User: What chemical problem does a binder face on this SCP domain-containing protein from Pentapetalae? The sequences of the target, possibly a single domain, and the starting minibinder are these.

Target: MVWDANVAAYAQNYANERRGDCNLVHSSGGPYGENLAKGSGDFTGTAAVNSWVGEKASYDHNSNTCAQGAVCGHYTQVVWRNSVKLGCARVQCTNNGWWFVICSYSPRGNYVGQSPY

Starting binder: DKKEILKKLLKFMKKIVKEEPDEESFKEFMEEFKDLLEDDEDLVVIIRIAMMLLFMGEDKEEAKKAIESFEEFLEKEDLDEDSFIEFLKELQ

Structure prediction before any mutation:
Amino acid sequence: MVWDANVAAYAQNYANERRGDCNLVHSSGGPYGENLAKGSGDFTGTAAVNSWVGEKASYDHNSNTCAQGAVCGHYTQVVWRNSVKLGCARVQCTNNGWWFVICSYSPRGNYVGQSPY
Amino acid sequence: DKKEILKKLLKFMKKIVKEEPDEESFKEFMEEFKDLLEDDEDLVVIIRIAMMLLFMGEDKEEAKKAIESFEEFLEKEDLDEDSFIEFLKELQ
Repeated sequence: MVWDANVAAYAQNYANERRGDCNLVHSSGGPYGENLAKGSGDFTGTAAVNSWVGEKASYDHNSNTCAQGAVCGHYTQVVWRNSVKLGCARVQCTNNGWWFVICSYSPRGNYVGQSPY
Repeated sequence: DKKEILKKLLKFMKKIVKEEPDEESFKEFMEEFKDLLEDDEDLVVIIRIAMMLLFMGEDKEEAKKAIESFEEFLEKEDLDEDSFIEFLKELQ
């Protein structure tokens, strides 16, 4: 997985669009996989990654399932083997001072019925 | 050997913090180990997460912290995905 300027520009533009409301709403119709996070205080990119990969605790690879009531889609996108390009952005929201973090992945992962690895 | 590959990743991470990231250096790293990376799912996942942490570092100090953390992880007995994720949780 390698940083890609086009994927990063997409992520940056979308983060700028969300600054006004800080809502965790995925971009519409984009060609990339997408992980979102937000947090108050000094919410770092490392904190966002830890939140996403921590979902592995609820994920069962053998069955490719997530524990009932849990979310695993951030973890599975992070480890999605075929997603080879990465771009991320972090912005401070103007409405509440929280930080919004987005990572975009190309090609997108999390296809229904497919395992990330 | 998985530990040797991860040590080379550590050297690569230190290089891009000093010299600015470039895709050509990373491409050379991946080509050197592509066959082994195809056969080792834990290694691929560890590399993906480590590179995300490095690229998400917002300044030199955060990138340096990510490198130091990864160096500490390499001293552990078990170098698998679950051990790496648990190690990251402990750093918070």

Advisor: It must cover a nonpolar patch while satisfying the polar groups around it. The target's Val49, Val78 and Leu86 lie in the patch, with Lys56, Arg81, Arg90 and exposed loop backbone nearby. The binder approaches mainly with helix 3. All structures and outcomes here are computed, with no experimental check.

User: Does mutating binder Arg48 to Asn gain or lose affinity?

Advisor: Neither; predicted affinity is about unchanged. In helix 3, arginine hydrogen-bonds to the backbone of target Val78, Trp80 and Ser83. Asparagine bonds to the backbone of target Met1 and Val78 instead, which may compensate. The starting design remains the template.

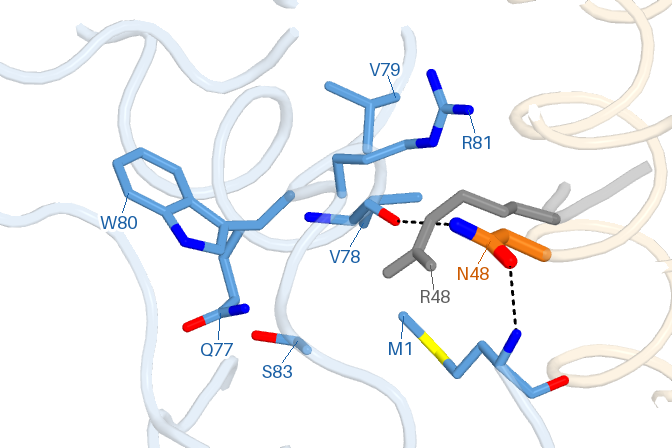
Binder Arg48 to Asn near target Met1, Val78, Trp80 and Ser83, with the old side chain gray, the new one orange and target residues blue. In every panel, a dashed line is a polar contact in that particular model; the discussion ignores those that don't recur across predictions.

User: Is the interaction likely to be reinforced by Glu38 to Ser, Met52 to Ala, Glu58 to Ile and Leu88 to Lys?

Advisor: No, likely greatly undermined, with no reliable placement of the binder. Binder Met52 nestles among target Val49, Trp52, Val78 and Leu86, a space alanine cannot fill. Isoleucine cannot keep binder Glu58's salt bridge to target Arg90. Either could matter, but neither is tested alone.

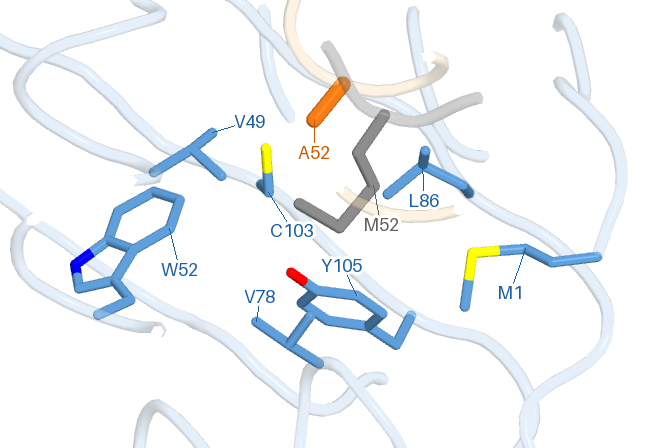
Binder Met52 to Ala, with target Val49, Trp52, Val78 and Leu86.

User: Does combining Phe26 to Tyr, Arg48 to Trp, Met56 to Tyr and Glu62 to Gln improve or worsen binding?

Advisor: It worsens predicted binding severely, leaving no trustworthy arrangement. Binder Arg48 reaches a target loop, and binder Met56 lies against target Gly45, Val49, Cys88 and Cys103. Rigid rings may crowd both sites, though the cause is not isolated.

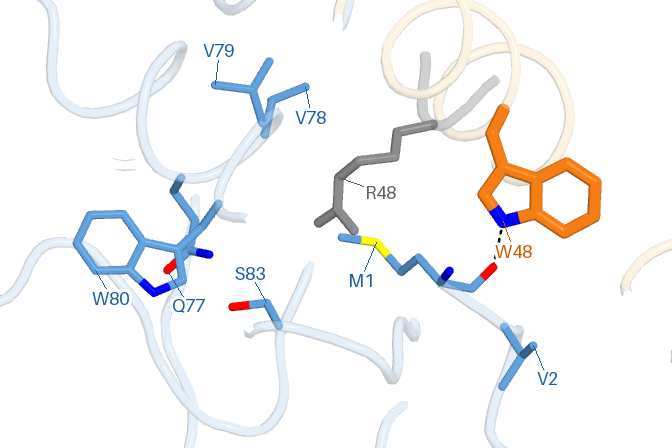
Binder Arg48 to Trp, with target Met1, Val78, Trp80 and Ser83.

User: Does Glu23 to Tyr confer improved recognition?

Advisor: No; predicted recognition is essentially unaffected. This helix 2 position trades a like-charge encounter with target Asp4 for contact with target Val2 and Trp3. That sounds helpful, but binder Met56 loses target Val49, perhaps offsetting it. The template stays.

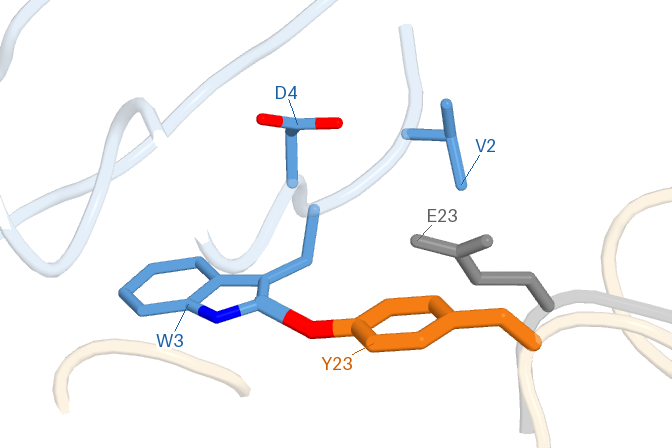
Binder Glu23 to Tyr, with target Val2, Trp3 and Asp4.

User: Does a variant with Glu41 to Lys, Leu53 to Glu, Asp82 to Arg and Leu88 to Ile gain or lose affinity?

Advisor: Neither, by prediction, so it is not kept. Binder Lys41 adds contact with target His61, and binder Ile88 meets target Asn50. Meanwhile binder position 53 loses target Thr46, and position 82 its salt bridge to target Lys56. Gains and losses may cancel.

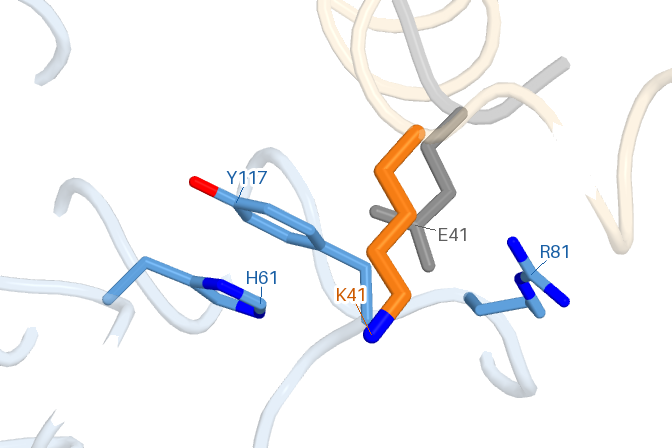
Binder Glu41 to Lys, with target His61, Arg81 and Tyr117.

User: Are Glu4 to Lys, Phe26 to Glu, Arg48 to Lys and Met52 to Leu likely to reinforce the interaction?

Advisor: Yes, likely reinforced, and this becomes the template. Binder Lys48 hydrogen-bonds to the backbone of target Trp80, Arg81 and Ser83, whose carbonyls suit an ammonium group. Binder Leu52 touches fewer residues than methionine but keeps target Val49, Val78 and Leu86. Binder position 26 releases target Met1 and Val2, while binder Met30 picks up Val2. Binder Lys4 makes no lasting contact. The credit belongs to the set.

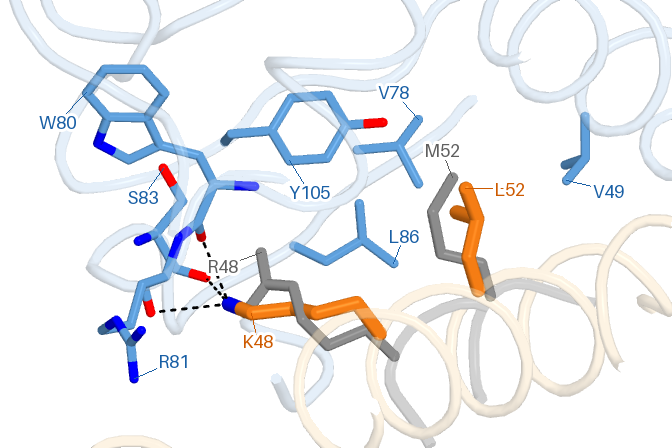
Binder Arg48 to Lys and Met52 to Leu, with target Val49, Val78, Trp80, Arg81, Ser83 and Leu86.

User: Would Leu37 to Tyr, Glu41 to Leu, Asp82 to Gln and Leu88 to Gln improve or worsen binding?

Advisor: They worsen it greatly in the model. Binder position 37 and Lys48 both lose backbone hydrogen bonds with target Arg81, binder position 41 loses target His61, and neutral Gln82 gives up the salt bridge to target Lys56. The accumulated polar losses are a plausible cause.

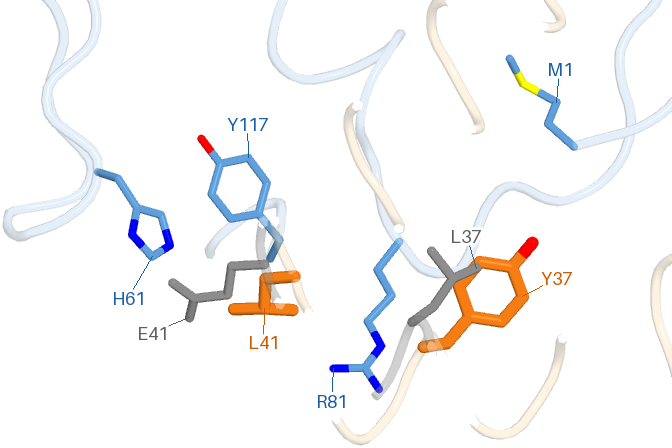
Binder Glu41 to Leu and Leu37 to Tyr, with target His61, Arg81 and Tyr117.

User: Is recognition improved by Met51 to Ile?

Advisor: No, predicted recognition worsens. Isoleucine rests against target Met1, which methionine only grazes, but binder Phe55 loses target Val2 and Leu86, and binder Val44 loses target Tyr117. Branching close to the backbone may disturb how helix 3 sits.

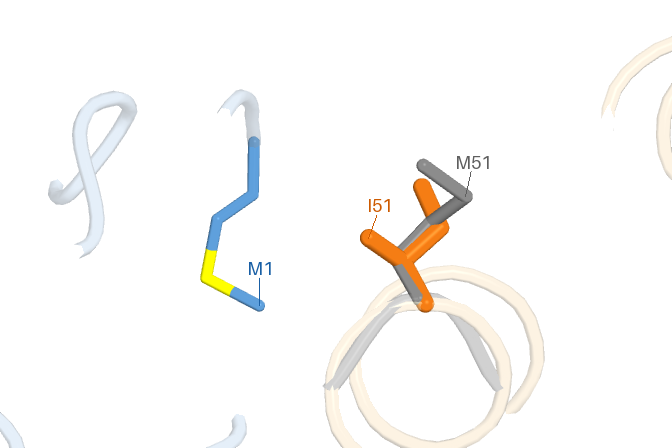
Binder Met51 to Ile, with target Met1.

User: Does the Glu41 to Asp variant gain or lose affinity?

Advisor: It gains predicted affinity and becomes the template. Early in helix 3, glutamate touches target His61 and Tyr117. Aspartate keeps Tyr117 and forms a salt bridge with target Arg81, so the shorter side chain seems to position the same charge better.

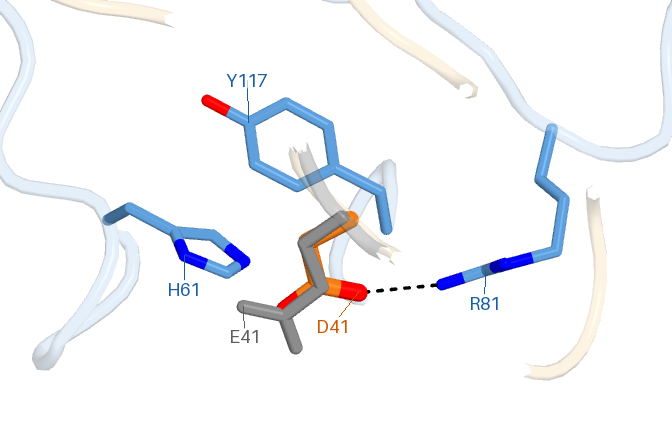
Binder Glu41 to Asp, with target His61, Arg81 and Tyr117.

User: Is the interaction likely to be reinforced by Ile47 to His with Glu81 to Ala?

Advisor: Yes, likely reinforced, and both carry forward. Binder His47 only brushes target Met1, while Ala81 in helix 5 gives up contact with target Tyr117 and a salt bridge to target Lys56. Binder Leu53 regains target Thr46, but the contacts do not really explain the gain.

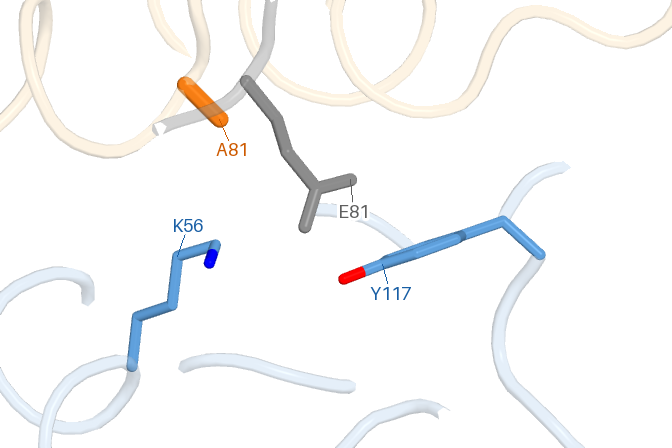
Binder Glu81 to Ala, with target Lys56 and Tyr117.

User: Does Leu52 to Phe with Gln92 to Met improve or worsen binding?

Advisor: It sharply worsens predicted binding, and the binder docks differently. Binder position 52 loses target Val49, Val78 and Leu86, while terminal position 92 trades target Asn50 for a backbone hydrogen bond with target Thr46. The ring may be too bulky for leucine's place, though the mutations are not separated.

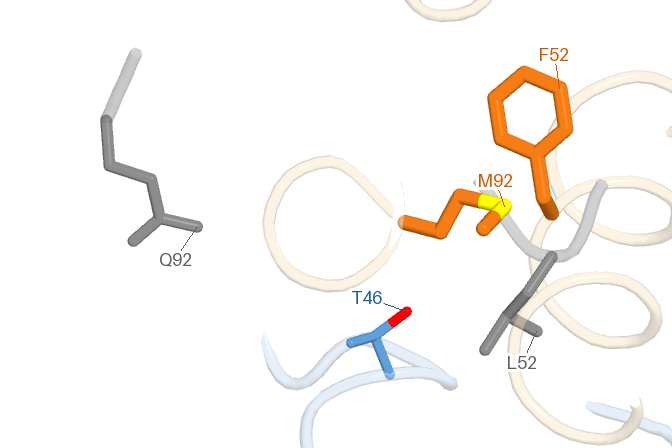
Binder Leu52 to Phe and Gln92 to Met near target Thr46, with the earlier binder overlaid on the variant's pose.

User: Does Lys34 to Glu confer improved recognition?

Advisor: Yes, predicted recognition improves, making this the template. Lysine here in helix 2 has no steady partner, whereas glutamate lies against target Arg81 and forms a salt bridge. Offering that arginine an opposite charge probably explains the gain.

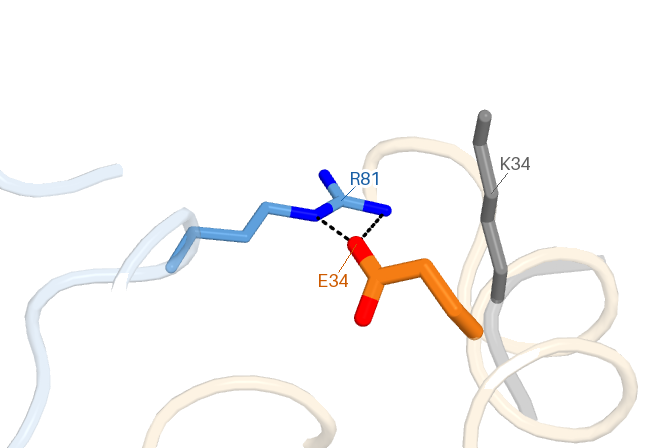
Binder Lys34 to Glu, with target Arg81.

User: Does the Leu53 to Met variant gain or lose affinity?

Advisor: It loses much of its predicted affinity and binds in another orientation. Leucine in helix 3 covers target Thr46 and Val49; methionine holds neither. Since glutamate was tolerated here in an earlier combination, lost hydrophobicity is an unlikely explanation, and the cause is unclear.

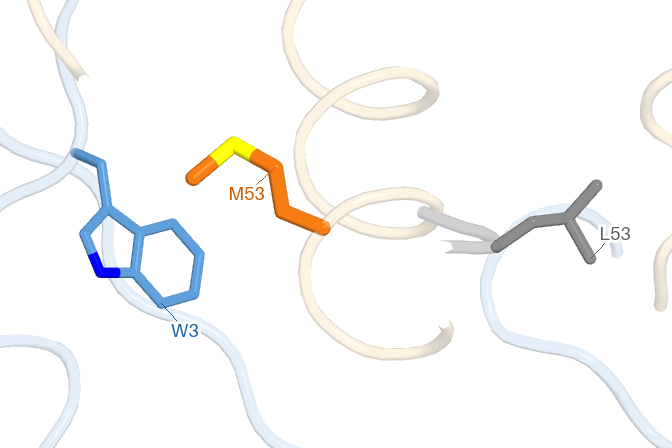
Binder Leu53 to Met near target Trp3, with the earlier binder overlaid on the variant's pose.

User: Are Glu38 to Lys, Asp41 to Glu, Lys48 to Asn and Lys65 to Glu likely to reinforce the interaction?

Advisor: No, likely undermined. Target Arg81 loses its salt bridge with binder Glu34 and its backbone hydrogen bonds with binder positions 38 and 48. New bonds, including binder Glu41 to target His61, apparently fail to compensate. Asn48 alone was neutral on the starting design, so it cannot simply be blamed.

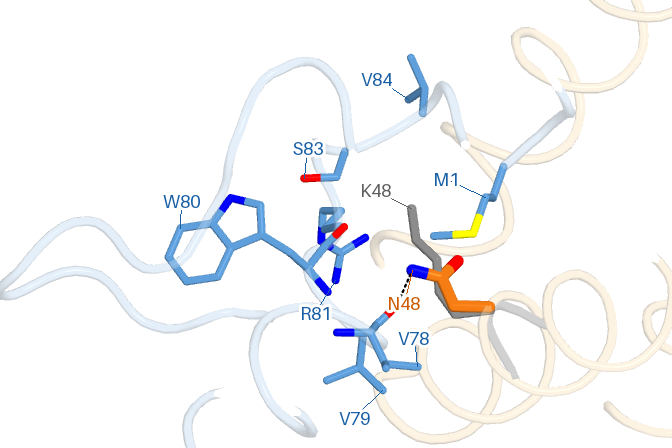
Binder Lys48 to Asn, with target Val78, Val79, Trp80, Arg81 and Ser83.

User: Does Glu28 to Asn improve or worsen binding?

Advisor: It worsens modelled binding greatly, and the binder repositions. Neither side chain holds the target from this helix 2 position, so contacts offer no explanation. Asparagine's weaker helix preference might contribute.

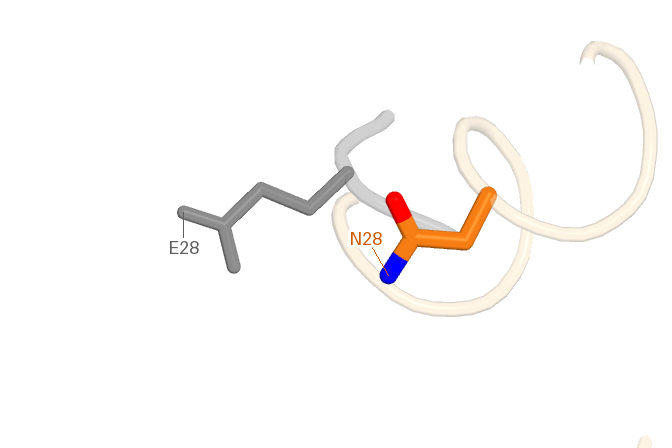
Binder Glu28 to Asn, with the earlier binder overlaid on the variant's pose and no target residue close enough to draw.

User: Does Ser69 to Gly confer improved recognition?

Advisor: No, predicted recognition becomes far worse. This helix 4 position has no stable target contact before or after. Glycine may loosen the helix, but that is only an inference.

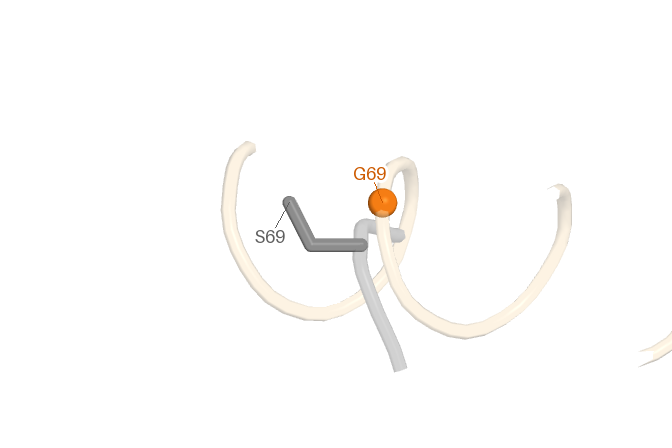
Binder Ser69 to Gly, with the earlier binder overlaid on the variant's pose and no target residue within range.

User: Does Pro21 to Val with Leu53 to Met gain or lose affinity?

Advisor: It loses heavily in predicted affinity, with an altered binding arrangement. Binder loop position 21 stays off the target, and Met53 again loses target Thr46 and Val49. Met53 alone had a similar effect, so it probably suffices.

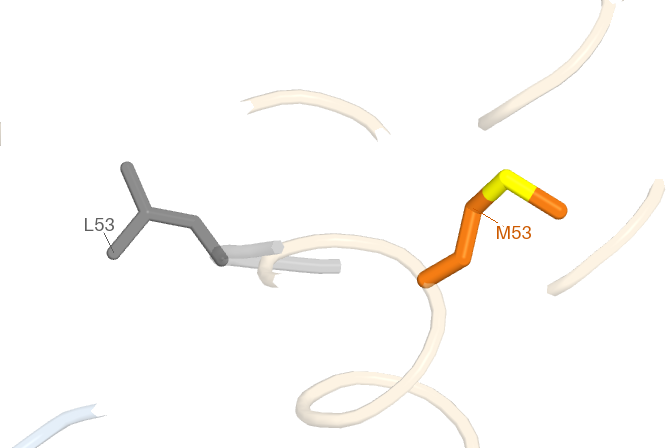
Binder Leu53 to Met, with the earlier binder overlaid on the variant's pose and no target residue nearby.

User: Which design comes out best?

Advisor: The template carrying Glu4 to Lys, Phe26 to Glu, Lys34 to Glu, Glu41 to Asp, Ile47 to His, Arg48 to Lys, Met52 to Leu and Glu81 to Ala. It is predicted to bind far better than the start, with a confidently modelled interface.

Its sequence: DKKKILKKLLKFMKKIVKEEPDEESEKEFMEEFEDLLEDDDDLVVIHKIAMLLLFMGEDKEEAKKAIESFEEFLEKEDLDADSFIEFLKELQ

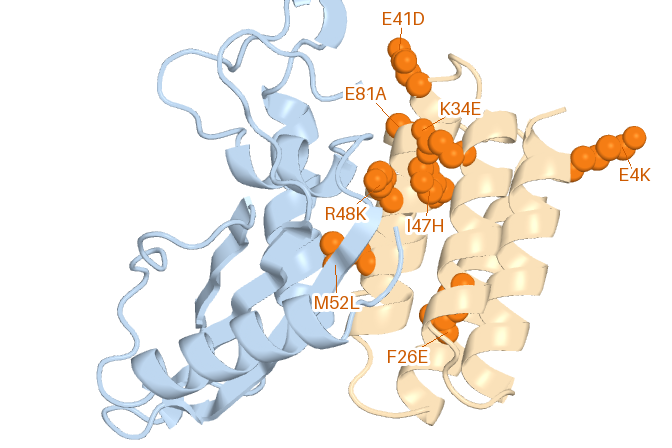
The whole final complex, with the target pale blue, the binder pale orange and side chains that differ from the start as orange spheres.

User: What does this target want from a binder?

Advisor: The predictions favor an aliphatic center on helix 3: binder Leu52 against target Val49, Val78 and Leu86, Leu53 over target Thr46 and Val49, and Met56 by target Cys88 and Cys103. Beside them, binder Phe55 covers target Val2, Trp3 and Leu86.

Around that center, they favor binder Lys48 bonding to the target's Trp80 to Ser83 backbone, and acids near target Arg81. Binder Glu34 and Asp41 each help as single mutations, although only Glu34 bridges that arginine in the final design, where Asp41 rests against target Tyr117. Binder Glu58 and Asp82 pair with target Arg90 and Lys56.

The predictions disfavor binder Ile51 and Met53, and combinations that put alanine or phenylalanine at 52, put rings at 48 and 56, or strip bonds from target Arg81. They also disfavor binder Asn28 and Gly69, weaker helix formers that never engage the target.